Designing a nanobody against a bacterial DUF4242 protein

The target is a small bacterial protein containing a DUF4242 domain. The binding site spans a helical surface rich in histidine and glutamate, together with neighbouring strands and loops.

Target sequence: MTQRIKLIWDFRGPDAKEIAEHHAIHLQEFAIREKLSRNEIDCEFGNDSHWMACMTVSEEEMIKVRDALRPHRGVMA

Starting nanobody: QVQLVESGGGLVQPGGSLRLSCAASGSDSELYPMGWYRQAPGEQRESVASMFYGGFPYYADSVKGRFTISRDNAKNTVALQMNSLKPEDTAVYYCHALDRGSDGNESYWGQGTQVTVSS

Predicted structure:
């Protein structure tokens, strides 16, 4: 059974959306460079001053992403 | 309070080089990623290069192979070596850092430094 984990980067403040969108692009480049094959990357709205960049990864790849990019939190997907 | 101080912008001819530097002070927490955005007149601000935790660089496709980001963690500085500059690289370049304080990631920006590539 392969478990999926959504890794989350929180961005706060008036430019949160802009920064979250750019961070998602960085996550895509990391996934390509590291040859990660089972991921989903997206941005999510929290509220007017809170946006998230999210990367859903397999359990097998989670440690590499966590240690290299240090998401703020993770949740089961 | 985080402060980012930029240097190194200027006017150069096409094919020339510049080195931007940004020093960060005032943070009790780790600053990452640290990197560079740019904005040309009438354009949206775009990410140019970032240094993620653990030394993983990101580069925009338009600058790969020409720009190199480096970071000195002991001095909390990030630099951008810009080679083979093109008129399309003309923009205000902003240093950017994320402070991973207890309330989540807040963005900090430098004042911007003008880079102009013109013959």
């Amino acid at each position: 059974m392969t478990q999926r984990i959504k890794l989350i980067w929180d961005f706060r403040g008036p430019d949160a959306k802009e920064i979250a969108e750019h961070h998602a692009i960085h996550l895509q480049e990391f996934a390509i460079r590291e040859k990660l094959s089972r991921n989903e990357i997206d941005c999510e709205f929290g509220n007017d001053s809170h946006w998230m960049a999210c990367m859903t990864v397999s359990e097998e790849e989670m440690i590499k992403v966590r240690d290299a990019l240090r998401p703020h939190r993770g949740v089961m997907a | 309070q985080v402060q980012l101080v930029e240097s190194g912008g200027g006017l150069v001819q096409p094919g020339g080089s510049l080195r931007l530097s940004c020093a960060a002070s005032g943070s009790d927490s780790e600053l990452y990623p640290m990197g560079w955005y740019r904005q040309a007149p009438g354009e949206q601000r775009e990410s140019v290069a970032s240094m993620f935790y653990g030394g993983f660089p990101y580069y925009a496709d338009s600058v790969k192979g020409r720009f190199t980001i480096s970071r000195d963690n002991a001095k909390n500085t990030v630099a951008l070596q810009m080679n083979s500059l093109k008129p399309e690289d003309t923009a205000v370049y902003y240093c950017h850092a994320l402070d991973r304080g207890s309330d989540g990631n807040e963005s900090y920006w430098g004042q911007g430094t003008q880079v102009t590539v013109s013959s």

Residues are numbered sequentially along each chain, without an antibody numbering scheme. All structures and mutation effects here come from computer prediction, and none is measured.

Initially, the nanobody's CDR1 lies against target Leu69 and Arg70, CDR2 covers the helix around target His26, and CDR3 reaches target Asp10 to Arg12. Framework residues meet target Glu18, Ile19 and His22. Every mutation is in the nanobody. Each mutant is built on and compared with the best design so far, and its mutations carry forward only where stated.

What does p.Tyr32Lys + p.Pro57Thr do? The mutant is predicted to bind much worse. In CDR1, Tyr32 rests against target Leu69 and Arg70, while CDR2's Pro57 only grazes target Arg33. Lysine removes a ring and could repel Arg70, but the mutant has no reliable modelled placement to confirm this.

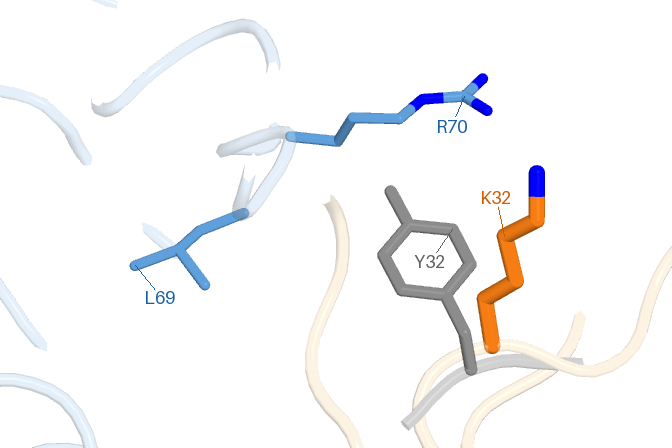
Close-up of p.Tyr32Lys overlaid on the earlier pose near target Leu69 and Arg70, with the old side chain gray, the new one orange and target residues blue. Throughout, dashed lines are the polar contacts of just the one model drawn; the discussion ignores those that don't recur across predictions.

How does p.Tyr58Thr + p.Asn105Ile fare? Predicted binding is worse, and the nanobody's position becomes uncertain. CDR2's Tyr58 covers target Ile25, His26 and Glu29, a span threonine probably cannot match. In CDR3, isoleucine gives up Asn105's side-chain hydrogen bond to the backbone of target Asp10.

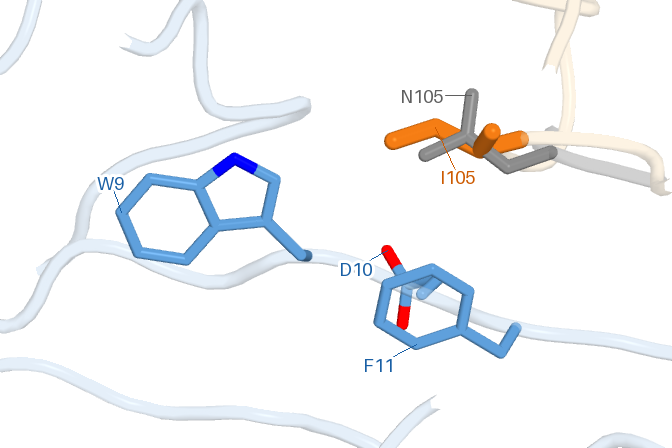
The p.Asn105Ile site beside target Trp9, Asp10 and Phe11.

What follows from p.Ser50Thr + p.Asp103Asn? This pair is predicted to bind much worse, with no dependable docking. CDR2's Ser50 merely brushes target His26, and CDR3's Asp103 bonds to target Arg12 through its backbone. Those contacts do not explain so large an effect from such conservative mutations.

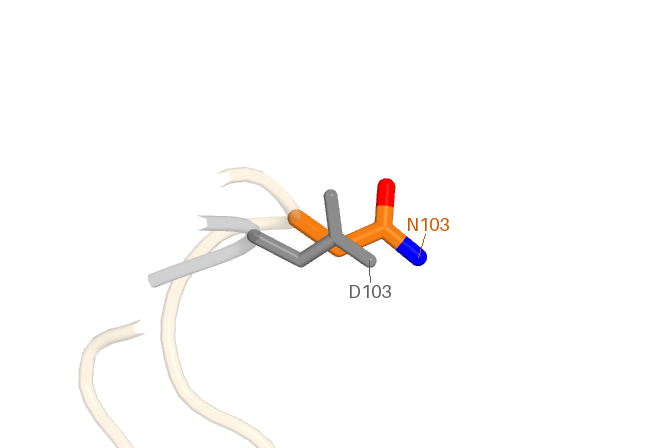
Close-up of p.Asp103Asn, with no target residue near enough to draw.

And p.Phe52Leu + p.Tyr58Glu? It is expected to bind worse, and its orientation is unresolved. CDR2's Phe52 contacts target His23, His26 and Leu69. Leucine keeps that position hydrophobic, whereas glutamate at 58 replaces a ring with a negative charge near target Glu29, a plausible source of repulsion.

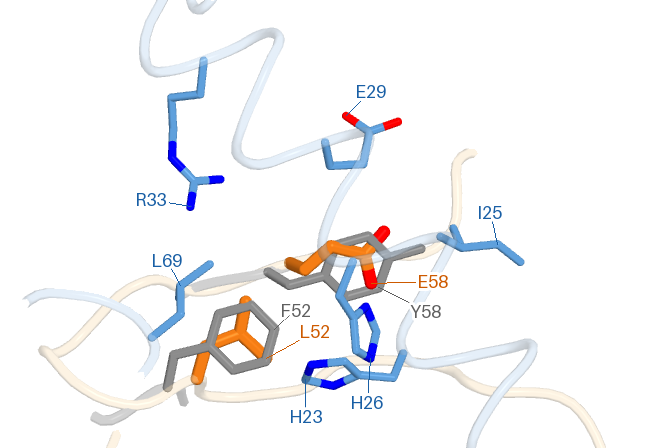
The p.Tyr58Glu + p.Phe52Leu sites with target His23, His26, Glu29 and Leu69.

What happens with p.Tyr32Phe + p.Tyr53Lys? The prediction is much worse binding, without a settled arrangement. Tyr32 and CDR2's Tyr53 both lean on target Arg70. Phenylalanine drops a hydroxyl, and lysine brings a like charge toward the arginine, so either could contribute.

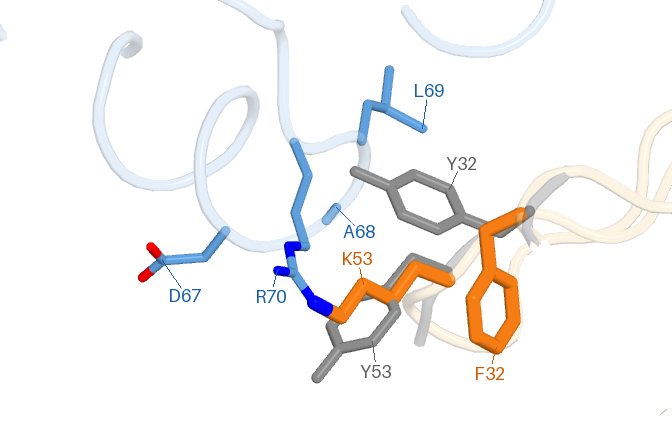
An overlay of p.Tyr53Lys + p.Tyr32Phe on the earlier pose, near target Leu69 and Arg70.

Where does p.Tyr53Arg + p.Tyr58Ile lead? It is predicted to bind much worse and cannot be placed with confidence. The rings that meet target Arg70 and His26 disappear together. Flat aromatic faces pack well against arginine and histidine, which may be what the replacements lack.

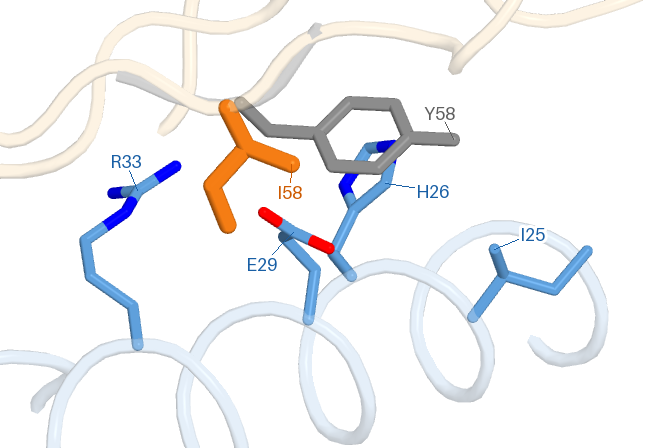
An overlay of p.Tyr58Ile on the earlier pose, near target Ile25, His26, Glu29 and Arg33.

What about p.Phe52Leu + p.Asn105Met? The mutant is predicted to bind better and becomes the best design so far. Leu52 keeps target His26 and Leu69 but loses His23. Met105 nestles against target Trp9, Phe11 and His72, while its backbone pairs with Asp10 and Arg12. A flexible, nonpolar chain plausibly suits this aromatic patch, though neither mutation is tested alone. Nearby, nanobody Arg100 gains a hydrogen bond to target Pro71's backbone, and Ser107 gains one to target Asp15.

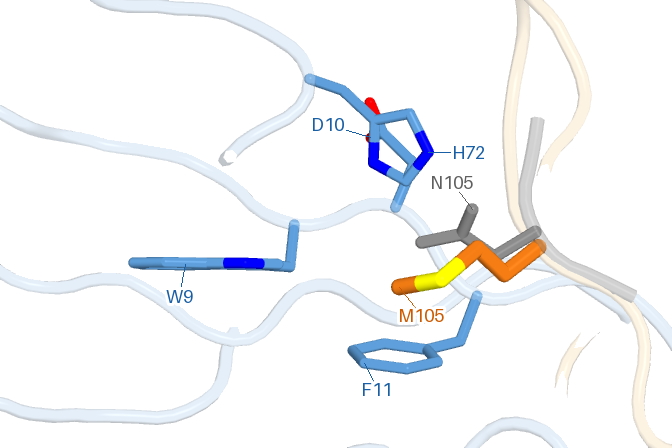
The p.Asn105Met site among target Trp9, Asp10, Phe11 and His72.

How does p.Asp103Lys + p.Ser107Phe compare? Modelled binding is much worse, with no trustworthy complex. Phenylalanine cannot reproduce Ser107's hydrogen bond to target Asp15 and may crowd that loop. Lysine also reverses the charge at a position whose backbone bonds to target Arg12.

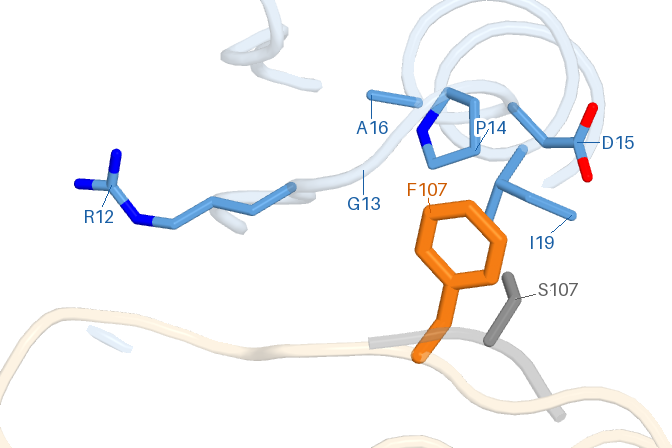
The p.Ser107Phe site beside target Arg12 to Ala16 and Ile19.

What comes of p.Leu52Arg + p.Tyr53Asp + p.Arg100Phe? This mutant is predicted to bind much worse, and its contacts are unclear. Charges replace the side chains lying against target His26, Leu69 and Arg70. Phenylalanine also lacks the donors with which CDR3's Arg100 bonds to the backbone of target Arg70 and Pro71.

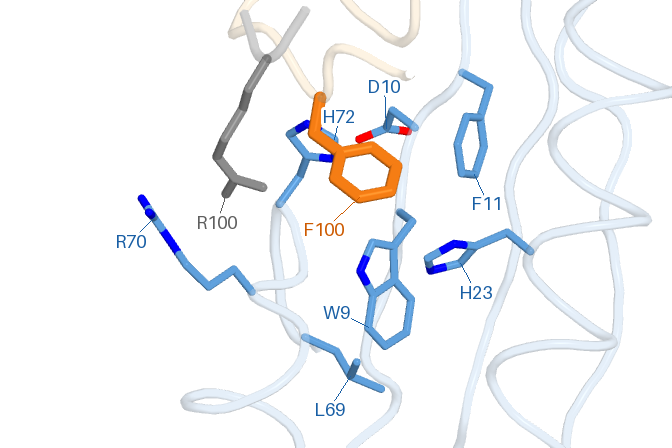
An overlay of p.Arg100Phe on the earlier pose, near target Leu69, Arg70 and His72.

What is the effect of p.Tyr58Leu + p.Met105Thr? It is predicted to bind worse. Leu58 retains target His26 but loses Ile25 and Glu29. Thr105 only skims the patch that methionine occupies, and the backbone pairing with target Asp10 and Arg12 is gone. Both replacements seem too short for these surfaces.

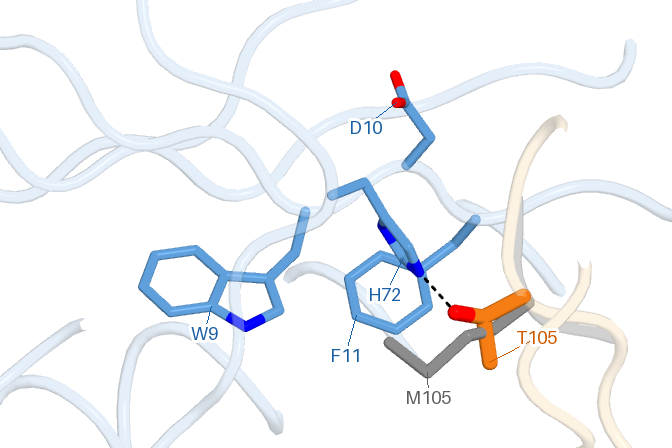
The p.Met105Thr site with target Trp9, Asp10, Phe11 and His72.

And p.Tyr53Glu + p.Arg100Ile? Much worse binding is expected, with no convincing placement. Glutamate might attract target Arg70, but it removes the ring resting there. Isoleucine's side chain cannot supply Arg100's hydrogen bonds to the target backbone.

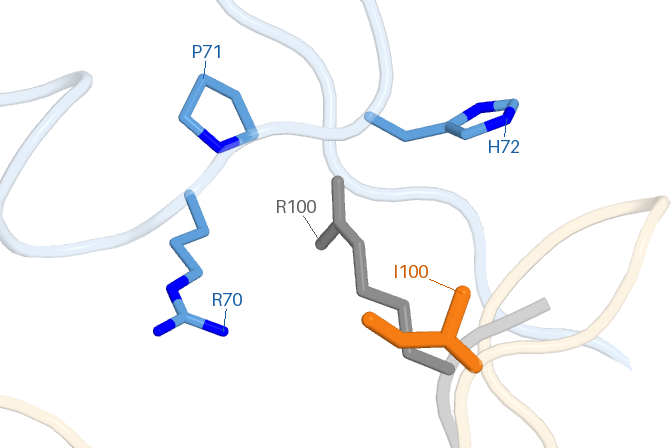
The p.Arg100Ile site near target Arg70, Pro71 and His72.

How does p.Phe56Ser + p.Tyr58Asp + p.Arg100Met turn out? It is predicted to bind much worse and finds no clear orientation. CDR2 loses both Phe56's ring against target Phe30 and Arg33 and Tyr58's ring against His26. Methionine preserves much of Arg100's length but none of its side-chain donors. The losses cannot be separated.

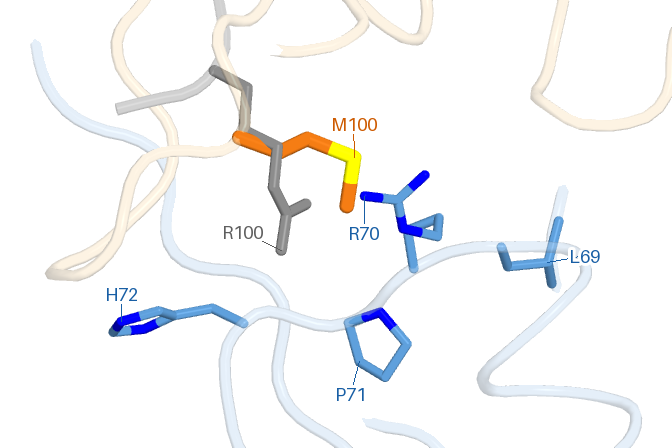
The p.Arg100Met site beside target Leu69 to His72.

What does p.Gly54Trp + p.Gly104Gln bring? Predicted binding is worse. CDR2's Gly54 just reaches target Ala68, and tryptophan finds no consistent partner. In CDR3, Gln104 turns glycine's glancing contacts into hydrogen bonds with target Arg12 and His72. Those gains do not explain the outcome, although the loops may depend on glycine's flexibility.

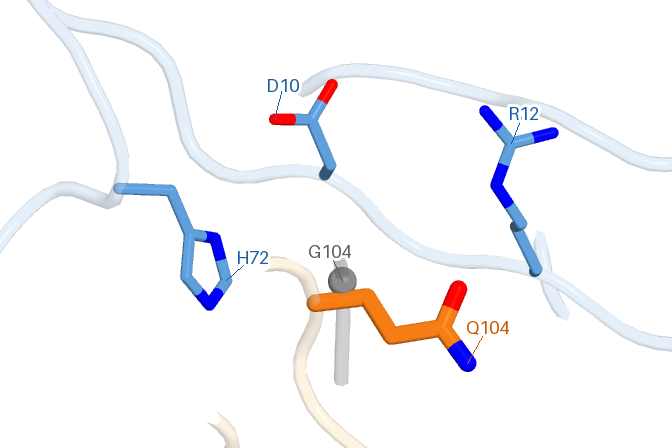
The p.Gly104Gln site with target Asp10, Arg12 and His72.

What happens with p.Ser50Ala + p.Phe56His + p.Leu98Phe? The mutant is predicted to bind much worse, and its docking is unreliable. Alanine removes a hydroxyl near target His26, and histidine puts a more polar ring against target Phe30. CDR3's Leu98 fits against target Phe11 and Ile19, where phenylalanine may be too bulky.

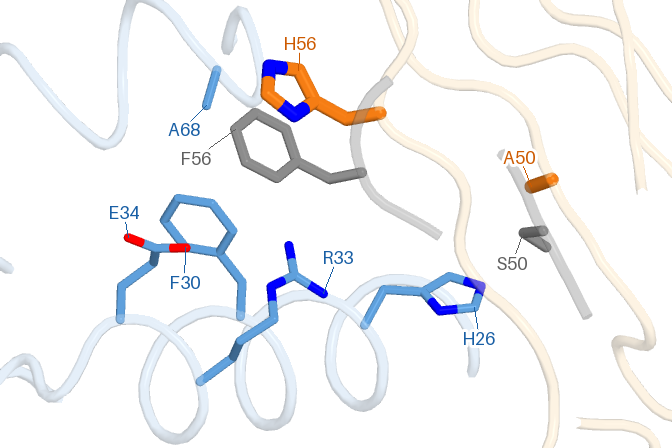
The p.Phe56His + p.Ser50Ala sites near target His26, Phe30, Arg33 and Glu34.

How does p.Phe56Tyr + p.Pro57Ala + p.Tyr58Phe fare? It is predicted to bind better, and all three mutations carry forward. Tyr56 keeps target Phe30 and exchanges Arg33 for Ala68, while Ala57 preserves proline's backbone hydrogen bond to Arg33. Phe58 holds target His26 and Glu29, leaves Ile25, and adds Phe30 and Arg33. Nanobody Ser50 gains a hydrogen bond to His26, though framework Lys64 loses its salt bridge to Glu29. The two rings may fit the helix more closely together.

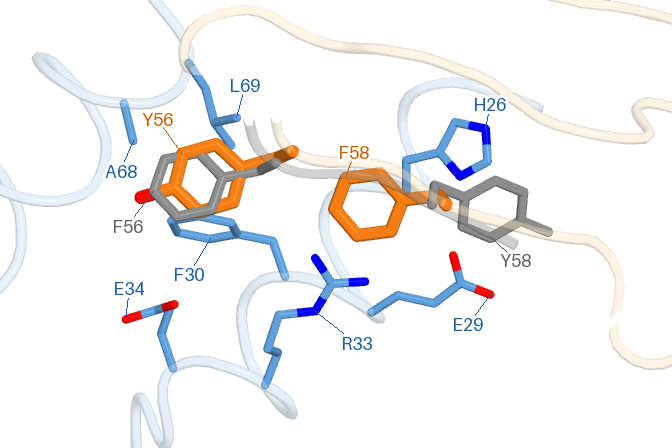
The p.Tyr58Phe + p.Phe56Tyr sites along target His26, Glu29, Phe30, Arg33 and Ala68.

What about p.Glu30Thr + p.Phe58Asn? The prediction is much worse binding, with the complex poorly defined. Threonine cannot form the salt bridge between CDR1's Glu30 and target Arg70. Asparagine removes the ring spread across target His26, Glu29, Phe30 and Arg33.

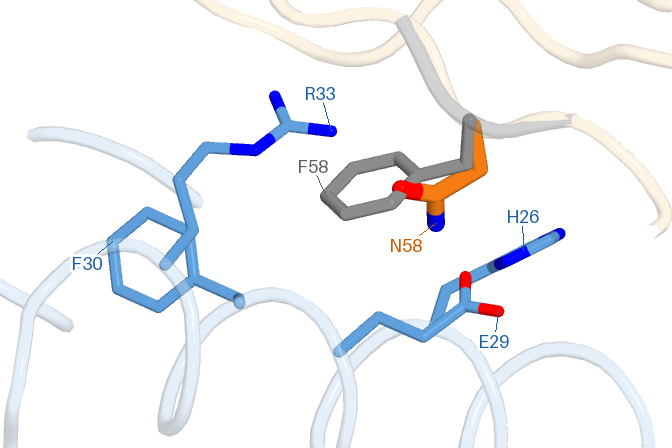
An overlay of p.Phe58Asn on the earlier pose, near target His26, Glu29, Phe30 and Arg33.

What follows from p.Pro33Glu + p.Gly101Thr? This pair is predicted to bind much better and becomes the best design so far. CDR1's Pro33 has no lasting contact, whereas Glu33 hydrogen-bonds to target His26, a natural partner for a carboxylate. In CDR3, Thr101 makes a backbone hydrogen bond to target His72, which glycine only grazes. Nanobody Tyr32 gains packing on target His23 and Leu69 and a bond to Leu69's backbone, while Ser50, Leu52 and Tyr53 give up contacts. The benefit may come from this whole rearrangement.

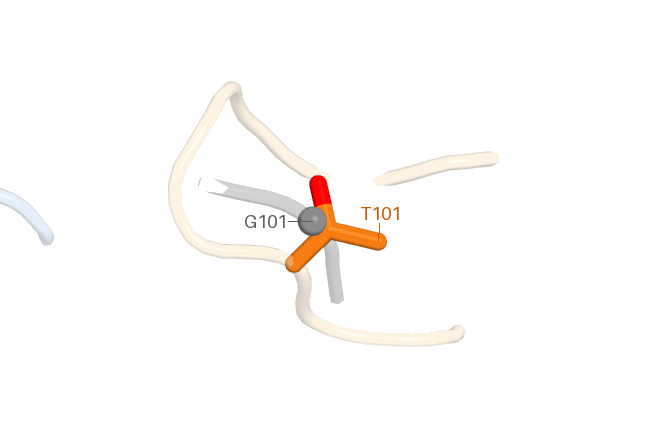
Close-up of p.Gly101Thr, with no target residue near enough to draw.

Where does p.Arg100Tyr + p.Thr101Ser + p.Asp103Trp lead? It is predicted to bind about as well, so the best design so far stays. Tyr100 preserves the hydrogen bonds to the backbone of target Arg70 and Pro71 without placing a positive charge beside Arg70. Ser101 and Trp103 keep their backbone bonds to target His72 and Arg12, respectively, and tryptophan adds packing on Arg12. Keeping these bonds may matter more than the particular side chains.

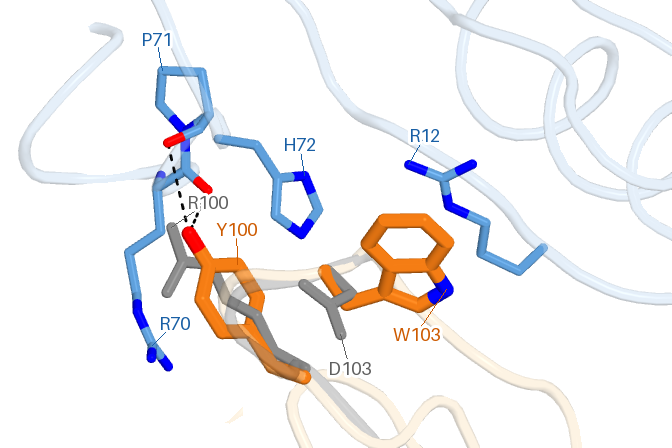
The p.Arg100Tyr + p.Asp103Trp sites with target Arg12, Arg70, Pro71 and His72.

And p.Ser50Met + p.Ala57Val? The mutant is predicted to bind worse. Val57 keeps the backbone bond to target Arg33, and nanobody Tyr53 regains target Arg70. Met50 presses on target His26, which serine only brushes, and nanobody Glu33 loses its hydrogen bond there. Methionine may be displacing a more useful partner.

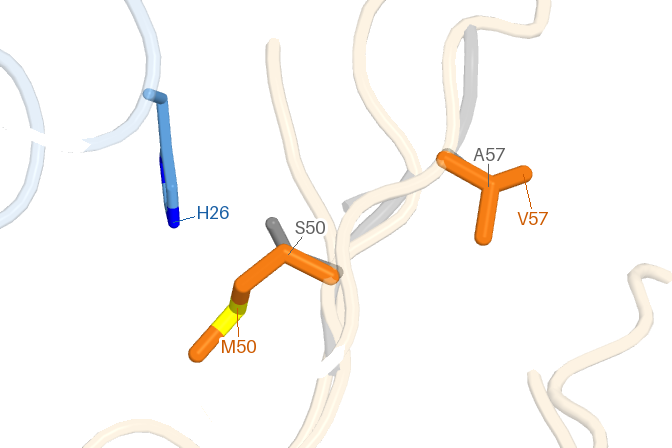
The p.Ala57Val + p.Ser50Met sites, shown with target His26.

The best design overall carries p.Pro33Glu + p.Phe52Leu + p.Phe56Tyr + p.Pro57Ala + p.Tyr58Phe + p.Gly101Thr + p.Asn105Met. It is predicted to bind much better than the starting nanobody, with a confidently modelled interface.

Final nanobody: QVQLVESGGGLVQPGGSLRLSCAASGSDSELYEMGWYRQAPGEQRESVASMLYGGYAFYADSVKGRFTISRDNAKNTVALQMNSLKPEDTAVYYCHALDRTSDGMESYWGQGTQVTVSS

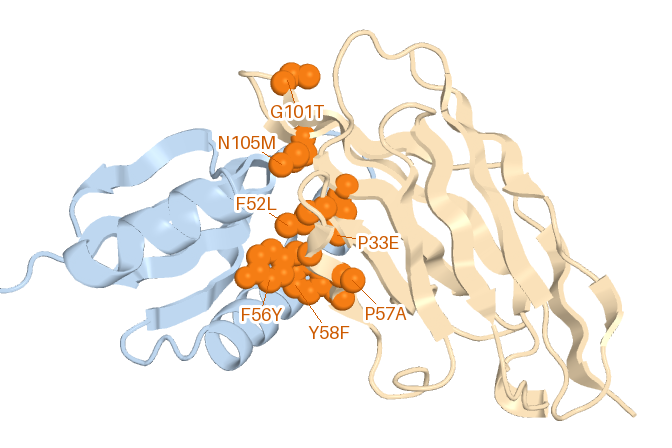
The final complex, with the target pale blue, the nanobody pale orange and side chains that differ from the start as orange spheres.

Because mutations always arrive in groups, what this target wants is an inference from patterns. Along the target helix, the predictions favor aromatic rings at nanobody positions 56 and 58, facing Phe30, His26 and Glu29. They also favor glutamate at 33 to bond with target His26, a small residue at 50, and Tyr32 against target His23 and Leu69.

In CDR3, they favor a long hydrogen-bond donor at 100, arginine or tyrosine, for the backbone of target Arg70 and Pro71. Methionine suits 105, against target Phe11 and His72, while positions 101, 103 and 105 supply backbone bonds. Leu98 covers target Ile19, and Ser107 bonds to target Asp15. The final framework adds salt bridges from Arg45 to target Glu18 and from Lys64 to target Glu29.

The predictions argue against nonaromatic residues at 58, charges at 53, side chains without a donor at 100, and added bulk at 50, 98 or 107.